# Editing a minibinder against a Pasteurella STAS-like domain

The target is a STAS-like domain-containing protein from Pasteurella.

Target sequence: METVKILEILGDSPMARSQAKTIAKILPHQGNIQVDFKDVQIVGQGFADQLFRVFKNEHPNVNLIPINMSEDVEFMVRHVGGI

Starting binder sequence: PELTEEQREEVEEEALDEAEAIADALFIKATDKIKRENADGSAEEWFALKEEAMKEIEKIKEKLYEELLEELLEEAKEEN

Computed backbone of the complex, before any changes:
């Protein structure tokens, strides 16, 4: 199972859809993927929507598993319907 | 002049990006206010207050998107 650490790639507050597209370029296009939000303070709705809805729709055999979410990150991921 | 499908999609994406940036800034301010005004609140109480704030912010975002889209489409047609 592959793990992507958001803090190391994008820092503590990825907001933009383009930052989600940056992550999408390095993700496998199938299988279970842990998305590690340790020490990420907040994400933008565009970032969350692009990663958890748009990318998932484009690659239906991917299962993104967010872990270590702060309350604010979890709120936004749930708001966009990501999990 | 008519826009191509690709030109229209680019304008729509730009309008969405701008509306989302404004909505995110509003949500950050609302979250800061919630924490200040409800420092003794439970996690469930904070979550509910964030949901209410986001409902209002979504209305604002939708209106901003419509206004930005209209402006950007007009600008793109004039440049086309």
């Amino acid at each position: 199972m592959e793990t992507v650490k958001i803090l190391e790639i994008l820092g503590d507050s990825p907001m933009a859809r383009s930052q989600a597209k940056t992550i999408a370029k390095i993700l496998p296009h199938q299988g279970n993927i842990q998305v590690d939000f340790k020490d990420v303070q907040i994400v933008g709705q565009g970032f969350a929507d692009q990663l958890f809805r748009v990318f998932k729709n484009e690659h239906p055999n991917v299962n993104l598993i967010p872990i270590n979410m702060s309350e604010d990150v979890e709120f936004m991921v749930r708001h966009v319907g990501g999990i | 002049p008519e826009l191509t499908e690709e030109q229209r999609e680019e304008v729509e994406e730009e309008a969405l990006d701008e509306a989302e940036a404004i909505a995110d800034a509003l949500f950050i301010k609302a979250t800061d206010k919630i924490k200040r005004e409800n420092a003794d609140g439970s996690a469930e109480e904070w979550f509910a207050l964030k949901e209410e704030a986001m409902k209002e912010i979504e209305k604002i975002k939708e209106k901003l998107y419509e206004e930005l889209l209209e402006e950007l489409l007009e600008e793109a047609k004039e440049e086309n």

All structures and outcomes here are computed predictions, with no measured affinities behind them.

## Trial 1: K35→L and K50→E

Binder K35, in helix 1, and K50, in helix 2, both form salt bridges with target D72, and K50 also lies against target F75. With leucine and glutamate in their places, the variant is far inferior by the score, so the starting design remains the incumbent. L35 finds no stable contact, while E50 keeps F75 but sits near target E71 and D72. Trading attraction for repulsion at this acidic patch probably explains the result.

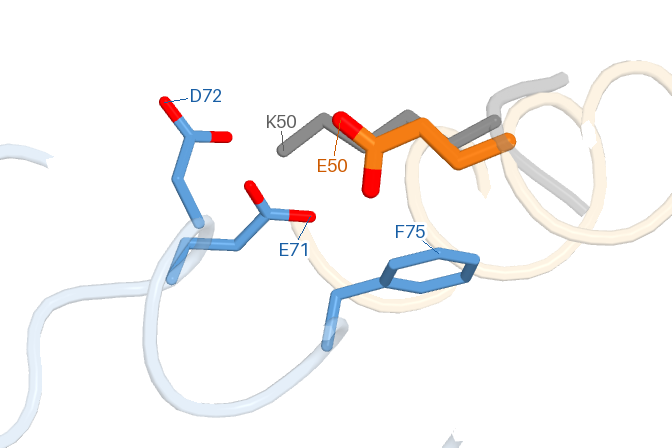
K50→E beside target E71, D72 and F75, with the old side chain gray, the new one orange and target residues blue. Dashes in these pictures mark polar contacts in a single prediction; the text goes by what most predictions agree on, which may be fewer bonds.

## Trial 2: K50→Y and M54→F

Aromatic rings replace binder K50, which contacts target D72 and F75, and M54, which rests against target F75, M76 and H79. The pair is superior by the score and becomes the incumbent. Y50 hydrogen-bonds to D72 and retains F75, while F54 meets target Q45, F75, M76 and V80. Binder I28 also gains target I42, though E58 loses H79. The rings plausibly cover the nonpolar face of the target helix more fully, but neither edit is tested alone.

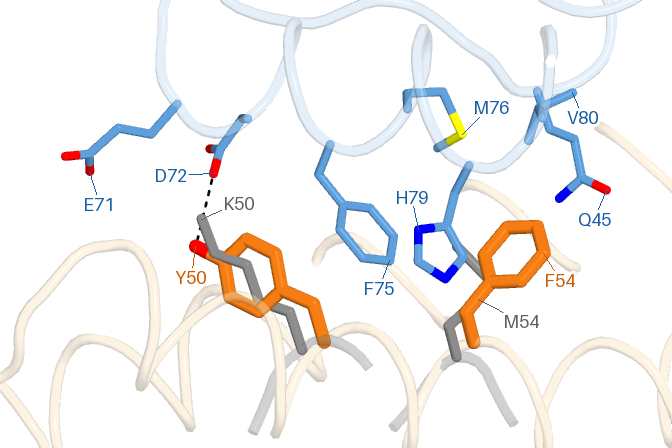
M54→F and K50→Y with target Q45, E71, D72, F75, M76, H79 and V80.

## Trial 3: E20→G and W46→H

Binder E20 forms a salt bridge with target R17 and leans on Q45, while binder W46 only grazes target E71. Glycine and histidine at these positions are inferior by the score. H46 hydrogen-bonds to E71, but G20 hardly reaches Q45, and binder D17 takes over the bridge to R17. Glycine may cost both side-chain packing and helix stability.

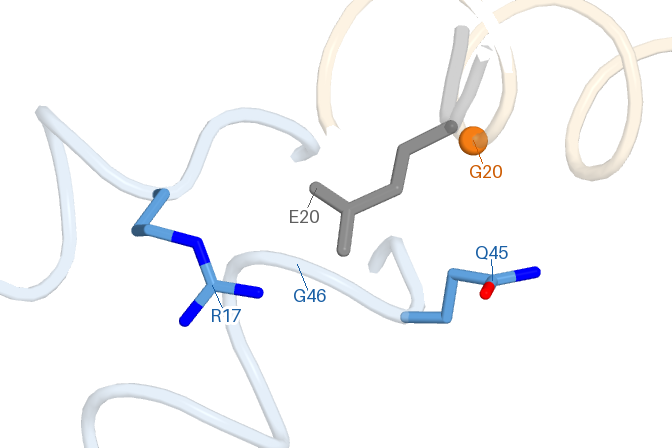
E20→G with target R17, Q45 and G46.

## Trial 4: E13→Q and K61→Y

Glutamine replaces binder E13, the salt-bridge partner of target K21, and tyrosine replaces K61, which hydrogen-bonds to target Q45. By the score, the result is far inferior to the incumbent. Q13 merely brushes target R17 and K21, and Y61 holds no lasting contact. Either lost polar interaction could matter, and this trial alone cannot separate them.

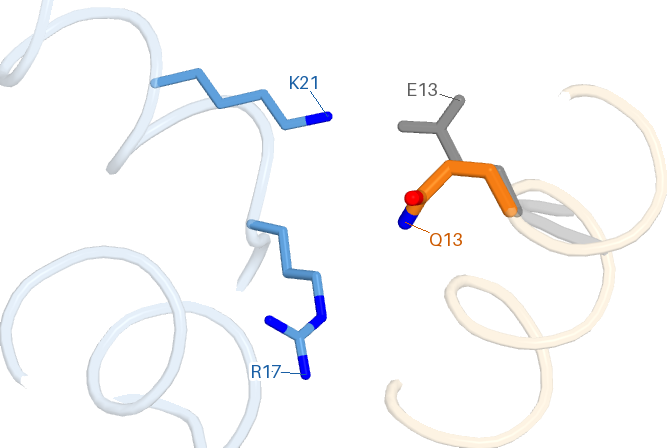
E13→Q with target R17 and K21.

## Trial 5: D17→Q and E20→K

Both edits alter binder acids near target R17, which D17 touches lightly and E20 holds in a salt bridge. The variant proves far inferior by the score. It cannot be placed reliably on the target, so its contacts are unknown. A likely cause is that removing these acids and adding a lysine makes this stretch of helix 1 repel the arginine.

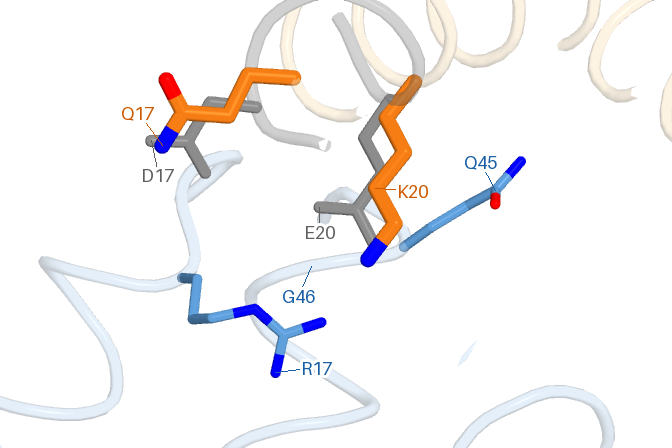
E20→K and D17→Q with target R17, Q45 and G46.

## Trial 6: D24→E and E51→Q

Binder D24 fits against target M15 and G44 and hydrogen-bonds to the backbone and side chain of Q45. Binder E51 lies on target F75 and H79. Lengthening the first and neutralizing the second gives a design far inferior by the score, with no dependable binding geometry. Backbone hydrogen bonds demand precise spacing, so glutamate may be too long at position 24, although Q51 could contribute.

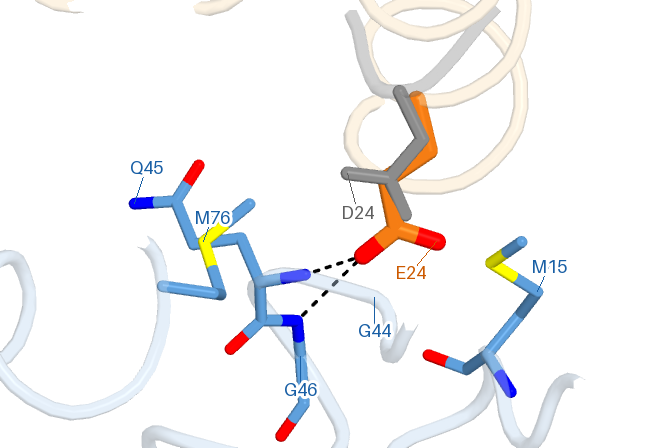
D24→E with target M15, G44, Q45, G46 and M76.

## Trial 7: E51→V and F54→M

Valine replaces binder E51, beside target F75 and H79, and methionine returns in place of F54, which spans target Q45, F75, M76 and V80. This combination is inferior by the score. V51 keeps only F75, and M54 reaches F75, M76 and H79 but misses Q45 and V80. The result suggests that the broader phenyl ring fits better, though valine's modest helix propensity may also count.

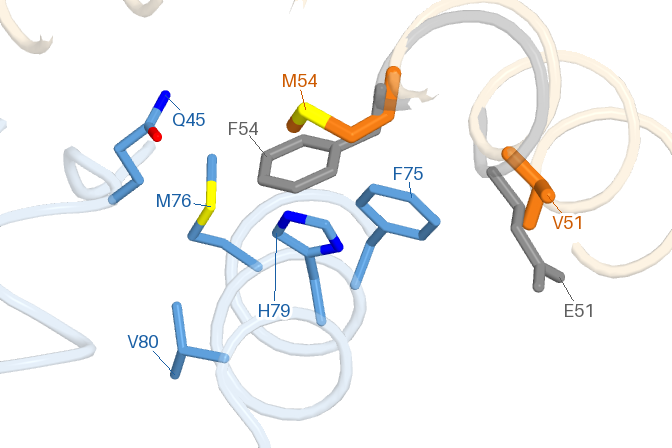
F54→M and E51→V with target Q45, F75, M76, H79 and V80.

## Trial 8: E13→L and E52→K

Binder E13 pairs with target K21, whereas E52 has no regular partner on the target. Changing them to leucine and lysine leaves the design about level by the score, and the incumbent stays. L13 only skims target R17, and K52 remains unengaged. The bridge to K21 therefore appears dispensable, which points toward K61→Y as the more damaging edit in trial 4.

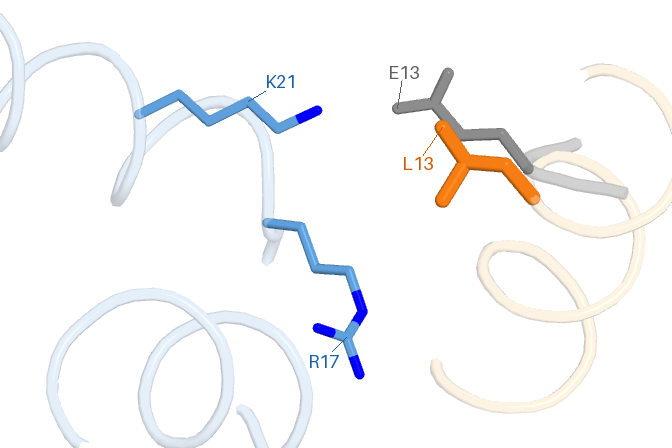
E13→L with target R17 and K21.

## Trial 9: A23→I and K61→R

These edits enlarge binder residues around target Q45, which A23 just reaches and K61 engages through a hydrogen bond. The enlarged pair is far inferior by the score. I23 presses against Q45 and R61 preserves the bond, but binder F54 loses target Q45, F75 and M76. Added bulk may shift the helices enough to unseat the central ring.

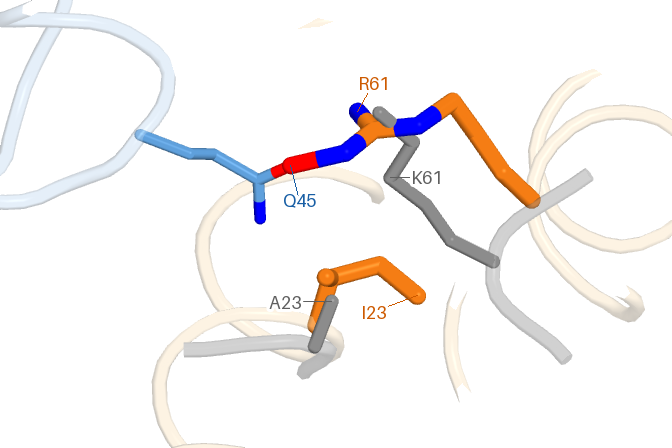
K61→R and A23→I with target Q45.

## Trial 10: I28→L and E51→T

Leucine replaces binder I28, which rests on target I42, and threonine replaces E51, which contacts target F75 and H79. The score is essentially unchanged, and neither edit is carried forward. L28 maintains the I42 contact, while T51 makes only glancing contact with F75 and H79. Position 28 seems to accept a similar aliphatic residue, and close packing at 51 seems optional.

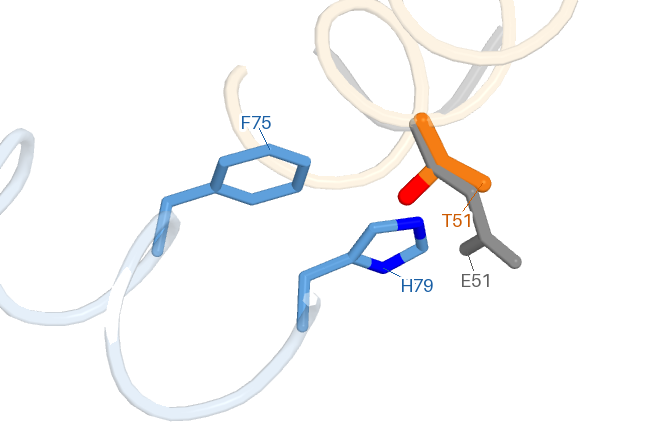
E51→T with target F75 and H79.

## Trial 11: E13→K and F27→E

Binder E13, paired with target K21, reverses its charge, and F27, seated on target F75 and M76, becomes an acid. Against the incumbent, this variant is far inferior by the score, and its position on the target is uncertain. A carboxylate is probably costly to bury against those nonpolar residues, and K13 may additionally repel K21.

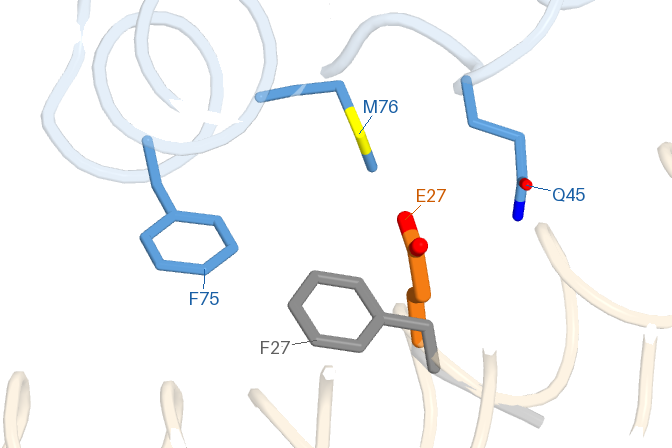
F27→E with target Q45, F75 and M76, the variant overlaid on the incumbent's pose.

## Trial 12: I28→L and K35→Y

Leucine again replaces binder I28 next to target I42, now with tyrosine in place of K35, which forms a salt bridge with target D72. The outcome is far inferior by the score. L28 still meets I42, and Y35 both touches and hydrogen-bonds to D72. Because L28 is tolerated in trial 10, the tyrosine is the likelier cause. As trial 1 also suggests, position 35 appears to need its positive charge.

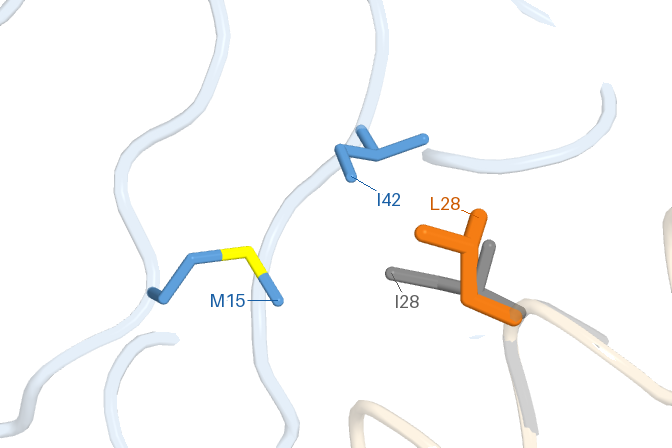
I28→L with target M15 and I42.

## Trial 13: E13→T and E20→S

Short hydroxyl side chains replace binder E13 and E20, which form salt bridges with target K21 and R17, respectively. By the score, the design is far inferior. T13 has no persistent contact, S20 retains only target Q45, and binder L16 slips away from R17. Since E13 is replaceable in trial 8, losing the long acid at position 20 probably matters more.

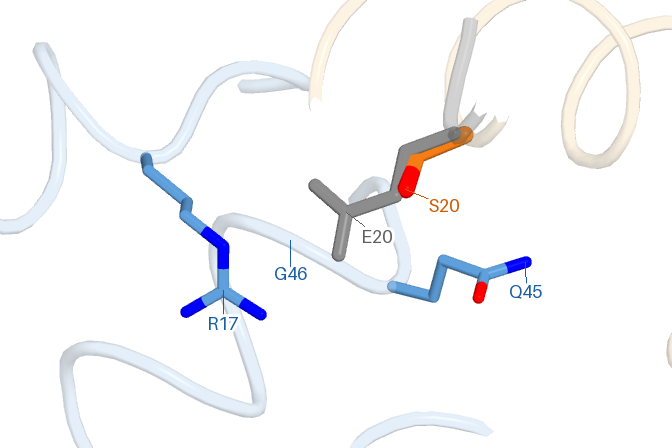
E20→S with target R17, Q45 and G46.

## Trial 14: F54→V and E58→F

Binder F54 covers target Q45, F75, M76 and V80, and E58 sits at the fringe of Q45. Placing valine at 54 and phenylalanine at 58 is far inferior by the score. V54 contacts only target F75 and H79, and F58 scarcely meets Q45. Valine seems too short to fill the site, and a ring one turn away apparently cannot compensate.

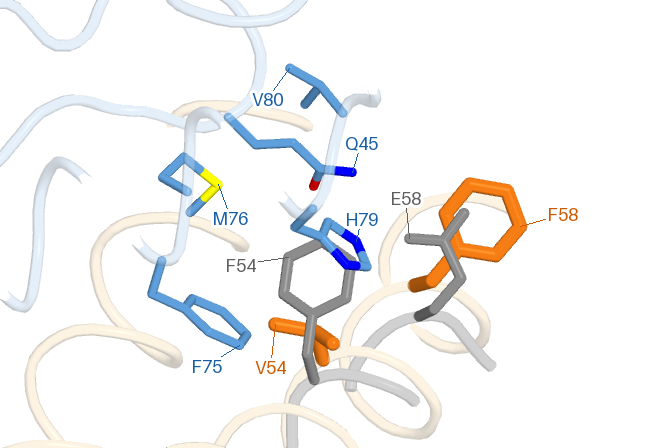
F54→V and E58→F with target Q45, F75, M76, H79 and V80.

## Trial 15: A43→K and W46→R

Basic residues replace binder A43, which lies against target E71, and W46, which only brushes it. This design is superior by the score, and both edits join the incumbent. K43 forms a salt bridge with target E74, despite the nearby positive charge of target R78, and R46 forms one with E71. Binder Y50 moves its hydrogen bond from target D72 to E71, while E58 gains a bond to the target Q45 side chain and D24 loses one. Better charge matching along the acidic patch is the likely benefit, though the edits' separate shares are unknown.

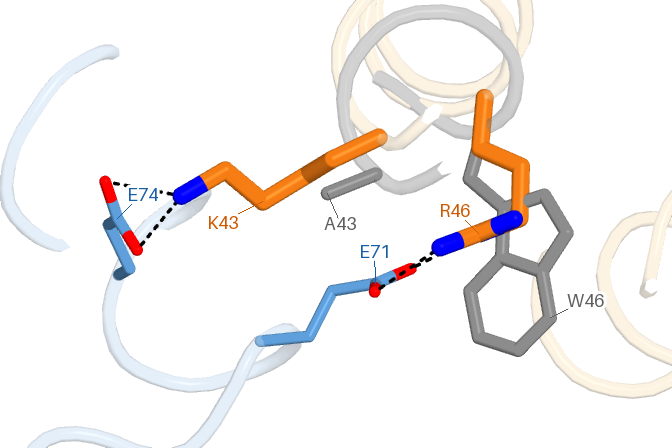
A43→K and W46→R with target E71 and E74.

## Trial 16: Y50→W and F54→H

In the new incumbent, binder Y50 hydrogen-bonds to target E71 and lies on F75, while F54 contacts target Q45, F75, M76, H79 and V80. The tryptophan and histidine variant is inferior by the score. W50 touches target E71, D72 and F75 without the hydrogen bond, and H54 retains only F75. Both the missing bond and the smaller, more polar ring at 54 may contribute.

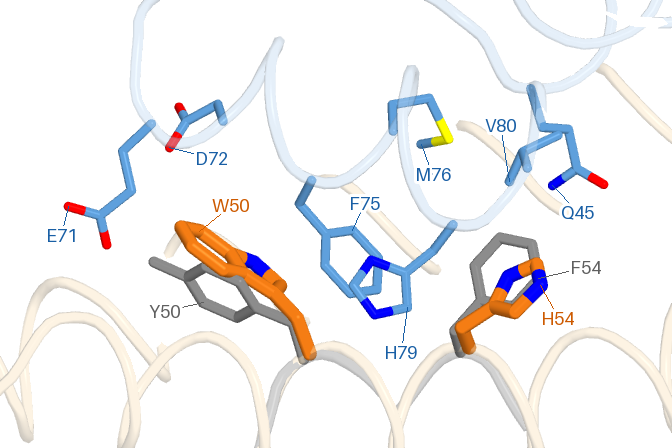
F54→H and Y50→W with target Q45, E71, D72, F75, M76, H79 and V80.

## Trial 17: F47→L and Y50→W

Leucine replaces binder F47, which spreads over target E71, E74 and F75, and tryptophan replaces Y50, the neighbor of E71 and F75. Together they are inferior by the score. L47 keeps only F75, and W50 now lies against target F75, M76 and H79. Binder F27 loses F75 and I28 loses target I42, suggesting that the redistributed bulk disturbs the packing of helix 1.

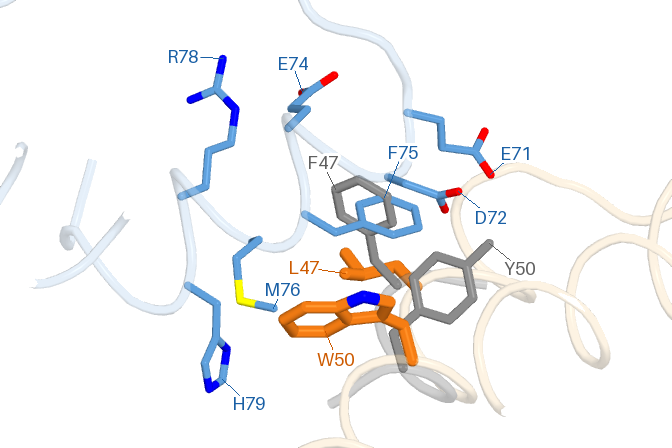
Y50→W and F47→L with target E71, D72, E74, F75, M76, R78 and H79.

## Trial 18: Y50→K and E51→D

Binder Y50, which contacts target E71 and F75, reverts to lysine, and E51, beside target F75 and H79, shortens to aspartate. The variant is inferior to the incumbent by the score. K50 forms salt bridges with target E71 and D72 and still touches F75, D51 hydrogen-bonds to H79, and binder I28 loses target I42. These largely favorable contacts do not readily explain the result, though losing the aromatic ring or adding a poor helix former may play a part.

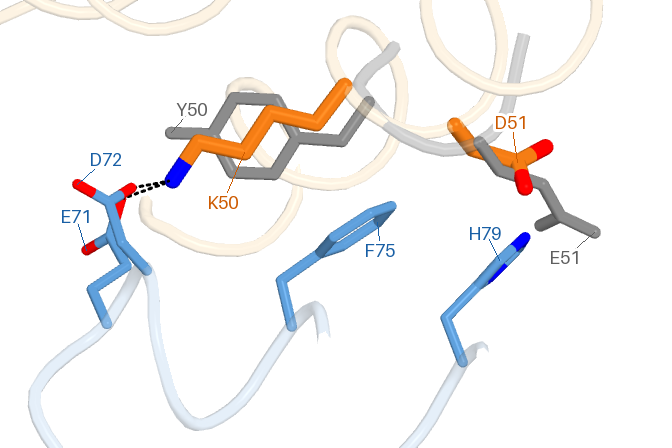
Y50→K and E51→D with target E71, D72, F75 and H79.

## The final design and the target's preferences

The best design overall comes from trial 15 and carries A43→K, W46→R, K50→Y and M54→F. It is far superior to the starting design by the score, and its interface is predicted with confidence.

Final binder sequence: PELTEEQREEVEEEALDEAEAIADALFIKATDKIKRENADGSKEERFALYEEAFKEIEKIKEKLYEELLEELLEEAKEEN

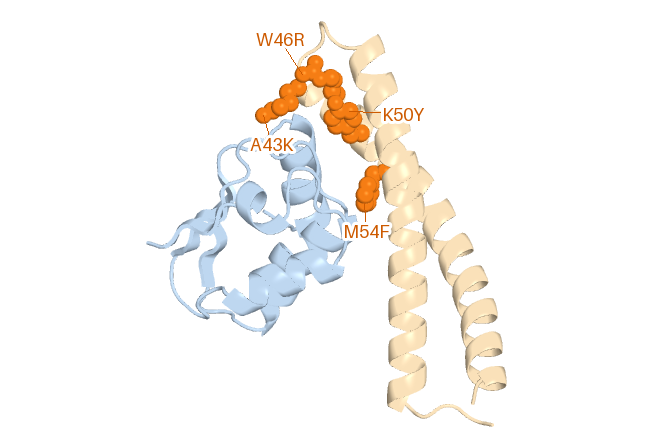
The final complex, with the target pale blue, the binder pale orange and side chains that differ from the start as orange spheres.

The predictions favor an aromatic center, with binder F27, F47, Y50 and F54 gathered around target F75, and F54 extending to M76, H79 and V80. Around it they favor complementary charges: binder K35, K43 and R46 facing target D72, E74 and E71, respectively, and E20 facing target R17. Near target Q45, they favor a small residue at binder position 23, aspartate at 24 to meet the backbone, and lysine at 61. Binder positions 13, 28, 51 and 52 appear to tolerate some change.

Because the edits come in pairs, these individual preferences remain inferences. The predictions argue against acids at binder positions 27 and 50, removing the charge at 20 or 35, crowding target Q45, placing tryptophan at 50, or exchanging F54 for a smaller or more polar residue. They favor adding salt bridges at the rim of the interface while leaving the aromatic center intact.